Substitutions in a minibinder against a DUF2262 domain-containing protein

Target, a DUF2262 domain-containing protein from Erysipelotrichales: MIRDLRLDEEIFKKMIGKQFNKYKCDPFVFTNTVTGIVGLYIGKKVFELKNEQTAFQYFDSIDDVALWNIKEVNDSEIHSVFENTEQIDTSINQNINSITLVNEHQTVNINDQECDLWLTRAIVFHLENCDIYFEKDNTAFSEEIEIKRGHDLLSEFPKRNDYFLDQWIKGIEVSVETEFIKIQHDKQKTH

Starting binder, 63 residues: SNVSKYVKRLVKQIKKMEELIKRRGSPLEKEIGFINRLQMYLLFLEENYDLSEEDKELIKEVI

The predicted pose of the binder on its target:
């Protein structure tokens, strides 16, 4: 059983102190949610944040759930999920002071079998003048990513646990805990 | 086509959510929002792309 889907902290360490220039996403934003491919333009580098359905051992069964990942790419590799649709730019142009990864440890007990899953729920960029988060949608089947700017956004994430707890049928024992991992400049790790 | 694959994925996601809601007995507010957003994506695709008759029929199943 796969138990750990947390995003790699090392890719985010490289972003600290760089300018968050812009992000790209598809134009379909009904609230704060977009389709599952977001381009992040940080310093001189481009990163693809992609949340995509795949067959996965999700607790006690194989199911199509969305898994997300981030990787460095070339600008030409950032594409809309729709053919012939250009993604839109949103300019940020602020330096990244630190990043918080919001992780979840989910536990489901089915027929006396405990299943555990670690995942990253959100990436929070702490910028010069605001925070911005990218959040994997709480619906396991969803490829959507939520994007929001504001202040003091970390307090919102423990409330996300309500949906995980409420979605299961009666009689299934579930728990979820939120973990915050702050990533900031660490002069001892980089040579 | 990539659009046809995406239509099928969206329809499948809506059906899975509808099945979960049925098994649990009632929808949660977040789940209604999820279904509505995906329905809007499907309507966008139907309006802006030449979809096959198969894909159009799939959309009708979840709208």
């Amino acid at each position: 059983m796969i138990r750990d889907l947390r995003l790699d902290e090392e890719i985010f360490k490289k972003m600290i102190g760089k300018q968050f220039n812009k992000y790209k996403c598809d134009p379909f934003v009904f609230t704060n949610t977009v389709t599952g491919i977001v381009g992040l333009y940080i310093g001189k580098k481009v990163f693809e944040l992609k949340n995509e359905q795949t067959a996965f051992q999700y607790f006690d069964s194989i199911d199509d759930v969305a898994l997300w990942n981030i990787k460095e790419v070339n600008d030409s590799e950032i594409h809309s999920v729709f053919e012939n649709t250009e993604q839109i730019d949103t300019s940020i142009n602020q330096n990244i002071n630190s990043i918080t990864l919001v992780n979840e440890h989910q536990t489901v007990n089915i027929n006396d079998q405990e299943c555990d899953l670690w995942l990253t729920r959100a990436i929070v960029f702490h910028l010069e003048n605001c925070d911005i988060y990218f959040e994997k949608d709480n619906t396991a089947f969803s490829e959507e990513i939520e994007i929001k700017r504001g202040h003091d956004l970390l307090s919102e994430f423990p409330k996300r646990n309500d949906y995980f707890l409420d979605q299961w049928i009666k009689g299934i024992e579930v728990s979820v805990e939120t973990e915050f991992i702050k990533i900031q400049h660490d002069k001892q790790k980089t040579h | 086509s990539n659009v046809s694959k995406y239509v099928k994925r969206l329809v499948k996601q809506i059906k899975k959510m509808e099945e979960l809601i049925k098994r649990r007995g009632s929808p949660l507010e977040k789940e209604i929002g999820f279904i509505n957003r995906l329905q809007m994506y499907l309507l966008f695709l139907e309006e802006n792309y030449d979809l096959s008759e198969e894909d159009k029929e799939l959309i009708k199943e979840v709208i």

The site is made mostly of target loops, with contributions from strands and helices. It includes aromatic residues (F28, F30, F82, F141 and Y163) and acidic ones (D63, D64, D137, E143 and E144). The binder meets it with two helices and the loop that follows each. Helix 1 runs from the target's V81, F82 and E83, past F141, to Q167 and I169. Helix 2 returns from the target's Y163, past T139 and E144, to F28 and F82. All structures and binding effects described here are model predictions, not experimental findings.

Trial 1 is K16→Y, which the model estimates to diminish binding relative to the starting design. K16, in binder helix 1, forms a salt bridge with the target's D63 and lies against its F141. Tyrosine keeps the F141 contact but has no positive charge to offer D63. The lost ion pair is the likely cost, and the substitution is dropped.

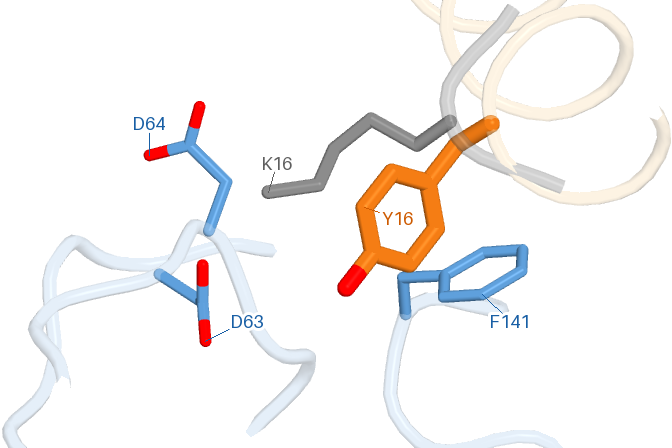
K16→Y, with the old side chain in gray, the new one in orange and the target's D63, D64 and F141 in blue. In every panel, a dashed line is a polar contact in that particular model; some don't hold up in repeat predictions, and the text doesn't count them.

In trial 2, bearing M17→Q, the binder is predicted to bind the target with about unchanged strength. M17, the next residue in helix 1, rests on the target's T139 and F141, whereas the more polar glutamine only grazes T139 and Y163. Elsewhere, binder L28 gains contact with target Q167, and binder E31 loses its hydrogen bond to target Y163. These changes may offset one another, and the starting design remains the best so far.

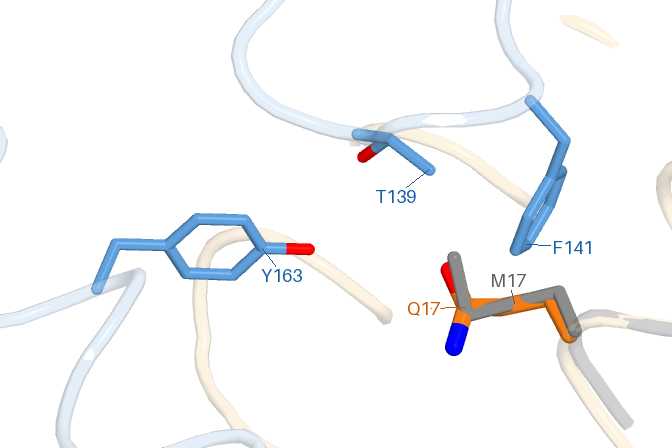
M17→Q, shown with the target's T139, F141 and Y163.

Trial 3 tests E31→Q. According to the prediction, this variant binds worse than the best design so far. E31, in binder helix 2, sits against the target's Y163 and hydrogen bonds to it. Glutamine is nearly the same size but hardly reaches that tyrosine, and binder R24 also loses its hold on target Q167. A charged carboxylate generally accepts a hydrogen bond from a tyrosine hydroxyl more strongly than a neutral amide does, which may explain the difference.

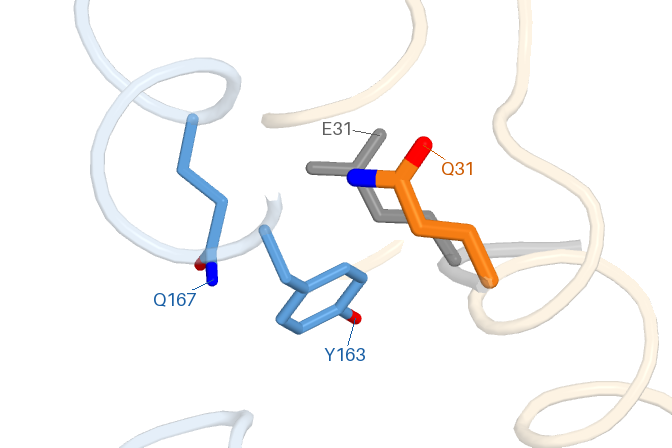
E31→Q, shown with the target's Y163 and Q167.

In trial 4, owing to K30→S, the modelled complex weakens. The long side chain of K30, in binder helix 2, lies along the target's N138 and Y163. Serine leaves only a faint contact with Y163, so the position probably needs more reach. Binder R9 gains a salt bridge with target E52 and binder Y49 settles against target F82, but these gains do not make up the loss.

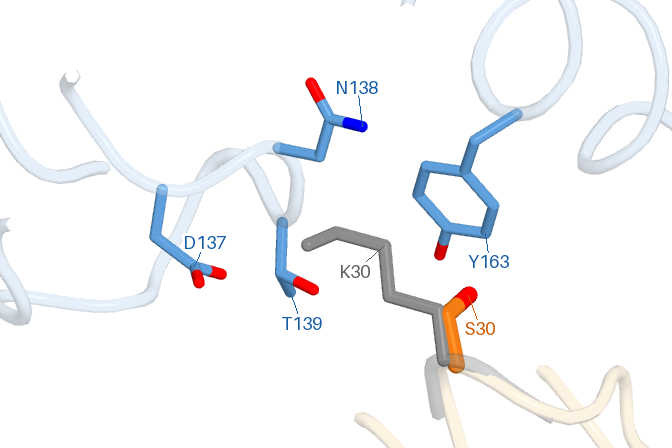
K30→S, shown with the target's D137, N138, T139 and Y163.

In trial 5, with L45→Q, the binder is expected to hold the target less firmly. L45, in helix 2, makes a hydrophobic contact with the target's F82, while glutamine finds no stable partner. The binder shifts on the target: its K12 loses the salt bridge to D64, its K16 switches from D63 to D64, and its R24 loses the hydrogen bond to the Q167 backbone. These effects reach far from the substitution, suggesting that the leucine helps seat the whole binder.

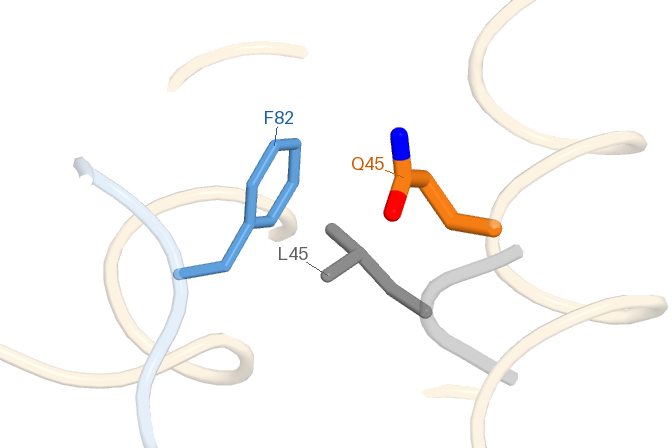
L45→Q, shown with the target's F82.

For L38→Y, in trial 6, the model estimates little change in binding. L38, in binder helix 2, only brushes the target's E144. The larger tyrosine lies against E144 and hydrogen bonds to the target's S142. There seems to be room for a ring here, but the added contacts bring no clear benefit, and L38 stays.

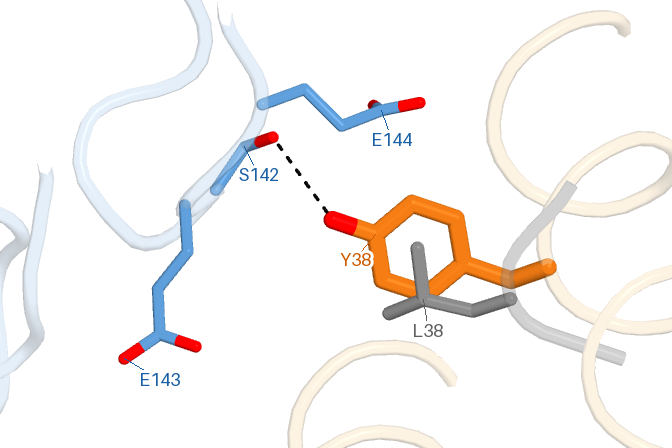
L38→Y, shown with the target's S142, E143 and E144.

Bearing M40→K, the binder of trial 7 has about the same predicted affinity as the best design so far. M40, in helix 2, lies against the target's F30, and lysine does too, presumably through the hydrocarbon part of its side chain. Other contacts rearrange. Near the binder's N terminus, N2 leaves target E83 and hydrogen bonds to the V81 backbone, V3 meets F82, and Y6 hydrogen bonds to T35. Binder Q13 loses contact with target Q53, and binder Y41 loses its hydrogen bond to target E144. The substitution is not kept.

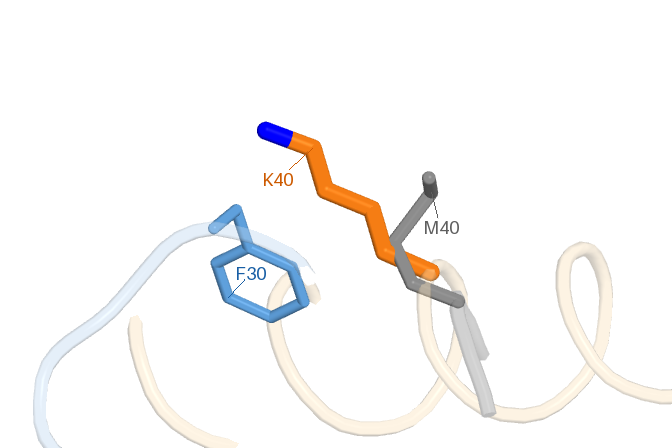
M40→K, shown with the target's F30.

Trial 8 is R24→Y, and the prediction has this variant binding far worse than the best design so far. R24, late in binder helix 1, hydrogen bonds to the backbone of the target's Q167 and rests against Q167 and I169. With tyrosine, the model cannot place the binder reliably, so there are no new contacts to interpret. A rigid ring plausibly cannot stand in for a long, flexible side chain that delivers hydrogen bond donors to the target backbone.

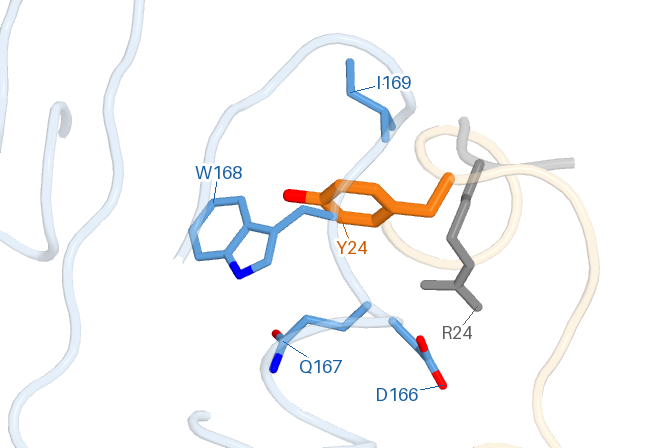
R24→Y, with the variant laid onto the earlier design's pose beside the target's D166, Q167, W168 and I169.

Owing to E31→Y, in trial 9, the complex is predicted to weaken greatly. The binder's glutamate had a hydrogen bond to the target's Y163, and with tyrosine in its place no trustworthy binding arrangement emerges. The substitution removes the carboxylate and adds a bulky ring, and either could be responsible.

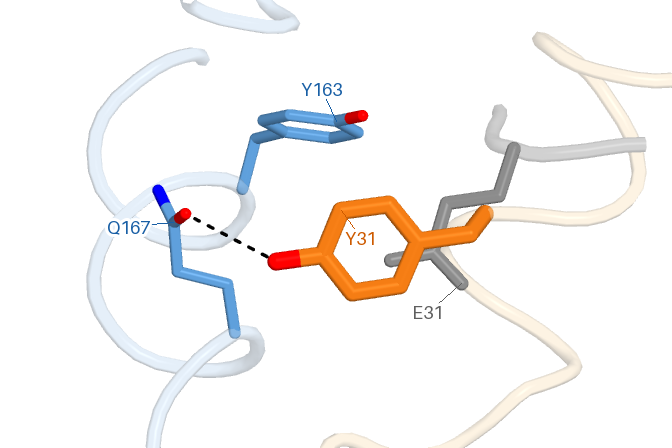
E31→Y, shown with the target's Y163 and Q167.

With Y49→F, in trial 10, the binder is modelled as holding the target about as firmly as before. Y49, in the loop after helix 2, lies against the target's E83 and hydrogen bonds to the E83 backbone and to T85. Phenylalanine lacks the hydroxyl, gives up these contacts and leans on the target's F82. The hydrogen bonds may be worth little, or the aromatic contact may replace them. Y49 is retained.

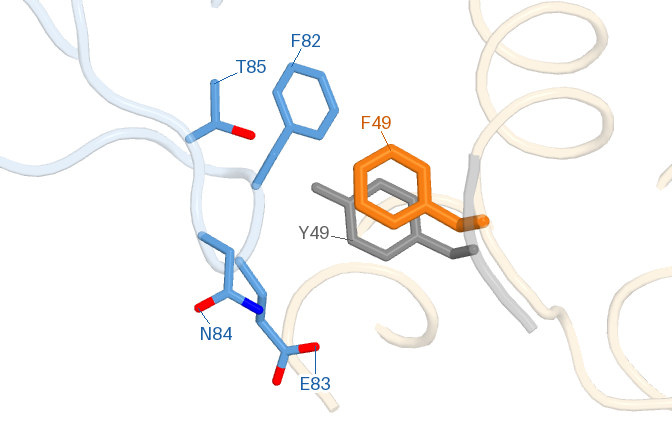
Y49→F, shown with the target's F82, E83, N84 and T85.

Trial 11 makes E31→P, which the model estimates to diminish binding sharply. The position of the binder on the target becomes uncertain. Proline cannot supply the glutamate's hydrogen bond to the target's Y163, and because it lacks a backbone NH it may also disturb binder helix 2.

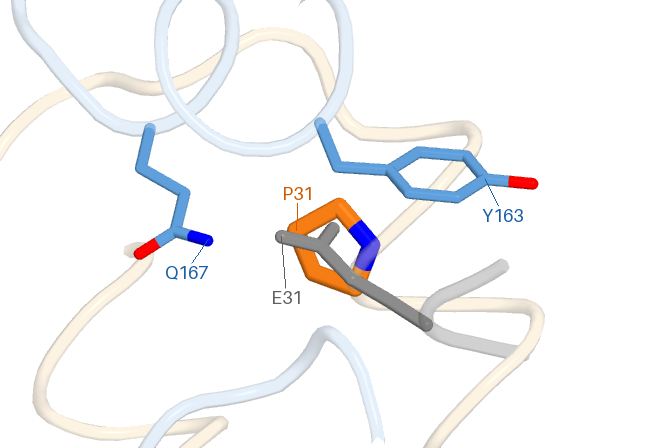
E31→P, shown with the target's Y163 and Q167.

Bearing E31→V, in trial 12, the binder is predicted to bind much less strongly. Again the model settles on no reliable complex. Valine is small and nonpolar, with nothing to offer the hydroxyl of the target's Y163. Since it fares as poorly as tyrosine, excess bulk cannot be the whole explanation at binder position 31. Loss of the carboxylate is common to all these variants.

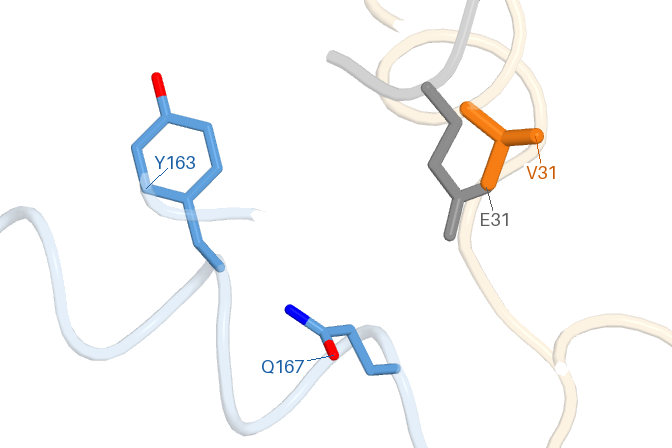
E31→V, shown with the target's Y163 and Q167.

Trial 13 introduces F44→M. According to the prediction, the variant binds much like the best design so far. F44, in binder helix 2, lies against the target's F28. Methionine keeps that contact and also reaches the target's F82. A sizeable hydrophobic side chain appears to be enough here, with or without a ring, and the design keeps F44.

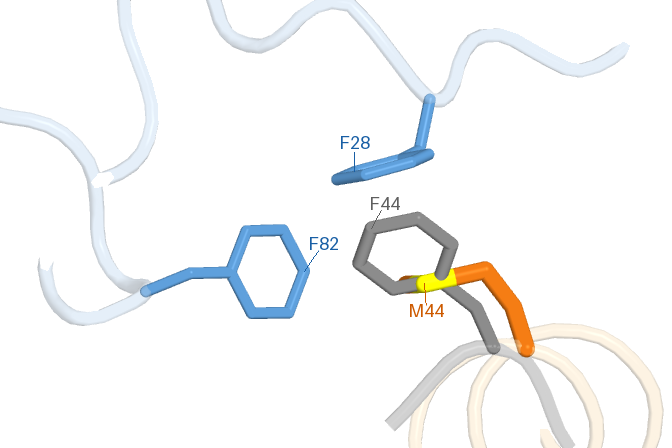
F44→M, shown with the target's F28 and F82.

In trial 14, F34→H weakens the computed complex. F34, in binder helix 2, covers the target's T139 and S142, whereas histidine makes only glancing contact with D137 and T139. Binder Y41 also loses its contact with target F30 and its hydrogen bond to E144, although binder R9 gains a salt bridge with target E52. The smaller, more polar ring probably fills this part of the interface less well.

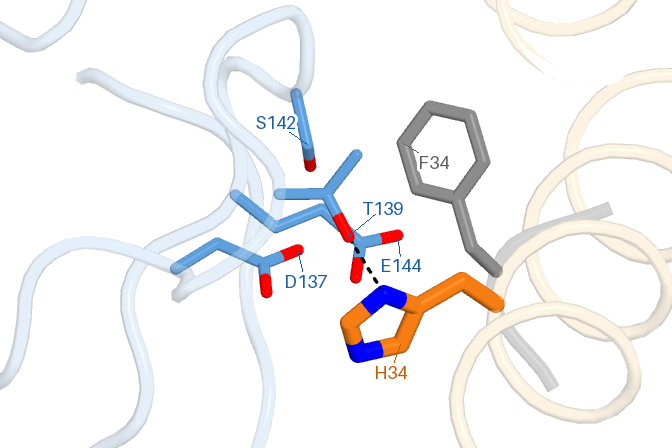
F34→H, shown with the target's D137, T139, S142 and E144.

With R23→F, in trial 15, the binder is expected to hold the target about as firmly. R23, late in helix 1, scarcely meets the target's I169. Phenylalanine makes a fuller hydrophobic contact with it, but binder F34 loses its contact with target T139. The gain and loss may cancel, and the starting design is still the best so far.

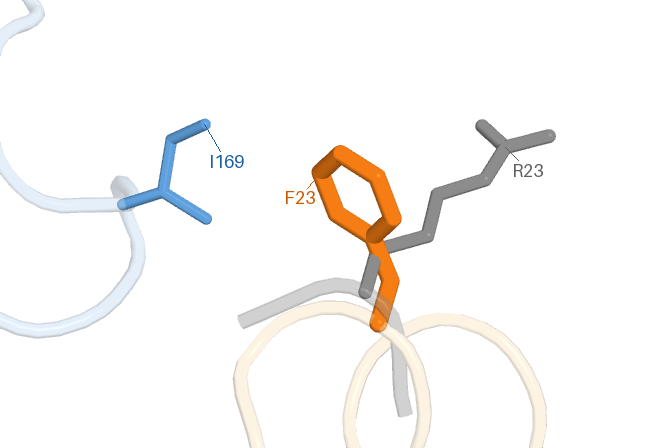
R23→F, shown with the target's I169.

Trial 16 is Y41→R, which the model estimates to boost binding. Y41, in binder helix 2, lies among the target's F28, F30, T35 and E144 and hydrogen bonds to E144. Arginine trades this packing for a salt bridge with E144 and hydrogen bonds to the backbone of the target's F28 and T33. Its guanidinium group seems well suited to a spot where an acidic side chain and backbone carbonyls come together. Y41→R is carried forward, and this variant becomes the best design so far.

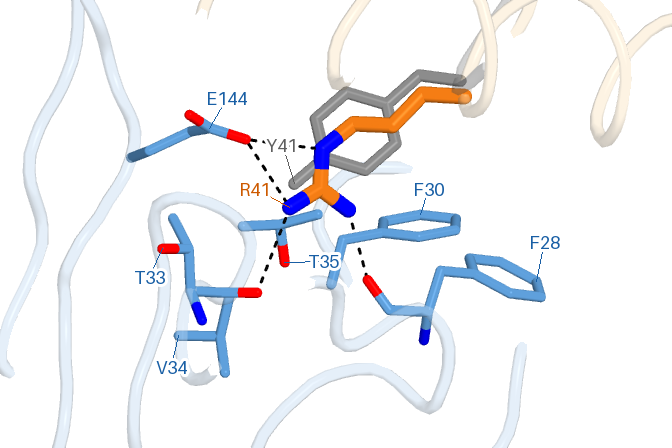
Y41→R, shown with the target's F28, F30, T33, V34, T35 and E144.

Trial 17 adds Y6→R to that design, and the binder bearing it is predicted to bind far less strongly. Y6, early in helix 1, rests on the target's V81 and F82. Arginine still touches both and adds a salt bridge with the target's E143, so the contacts do not explain the large loss. One possibility is that an aromatic ring suits this hydrophobic patch much better than a flexible, charged chain. Y6 stays.

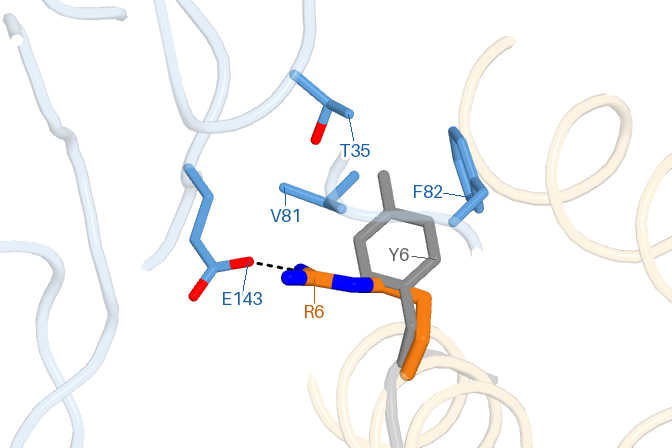
Y6→R, shown with the target's T35, V81, F82 and E143.

Trial 18 tests E31→D, also alongside Y41→R. According to the prediction, this variant binds better than the best design so far. Aspartate keeps the hydrogen bond to the target's Y163 but no longer packs against it, and binder R41 gains contact with target V34. It is the only replacement tried at position 31 that preserves the carboxylate, which supports the idea that this group matters. The shorter side chain may hold it in place with less flexibility, though the contacts do not establish why it is preferred. E31→D is kept.

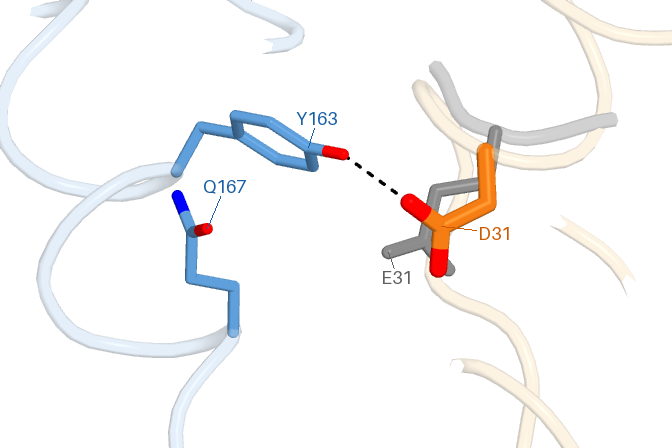
E31→D, shown with the target's Y163 and Q167.

The best design overall carries E31→D/Y41→R. It is predicted to bind far better than the starting design, and its interface is modelled with confidence.

Final binder: SNVSKYVKRLVKQIKKMEELIKRRGSPLEKDIGFINRLQMRLLFLEENYDLSEEDKELIKEVI

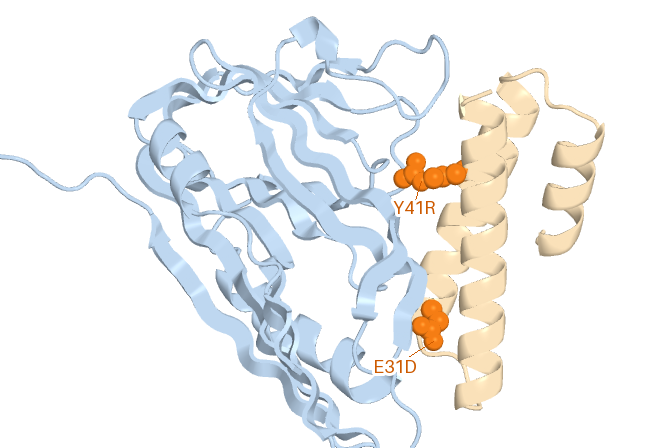
The whole final complex, with the target in pale blue, the binder in pale orange and the side chains that differ from the start as orange spheres.

For this target, the predictions favor specific polar partners at several binder positions. Position 31 wants a carboxylate facing the target's Y163, preferably aspartate. Position 41 does better with arginine than with tyrosine, pairing with the target's E144 and the backbone of F28 and T33. Position 24 favors arginine reaching the target's Q167 backbone, position 16 a positive charge beside the target's D63, and position 30 a long side chain such as lysine along the target's N138 and Y163. Binder R9, K12 and R37 also form salt bridges with the target, but no trial tests them.

The predictions also favor keeping the binder's hydrophobic contacts: Y6 on the target's V81 and F82, L45 on F82, and F34 over T139, F141 and S142. Binder positions 17, 23, 38, 40, 44 and 49 each tolerate the one alternative tried, without a clear gain. The changes to avoid are removing the carboxylate at 31, putting tyrosine at 16 or 24, shortening 30 to serine, and placing charged or more polar residues at 6, 34 or 45. An added salt bridge or hydrogen bond does not by itself raise predicted affinity, particularly when the new side chain replaces a ring on a hydrophobic patch.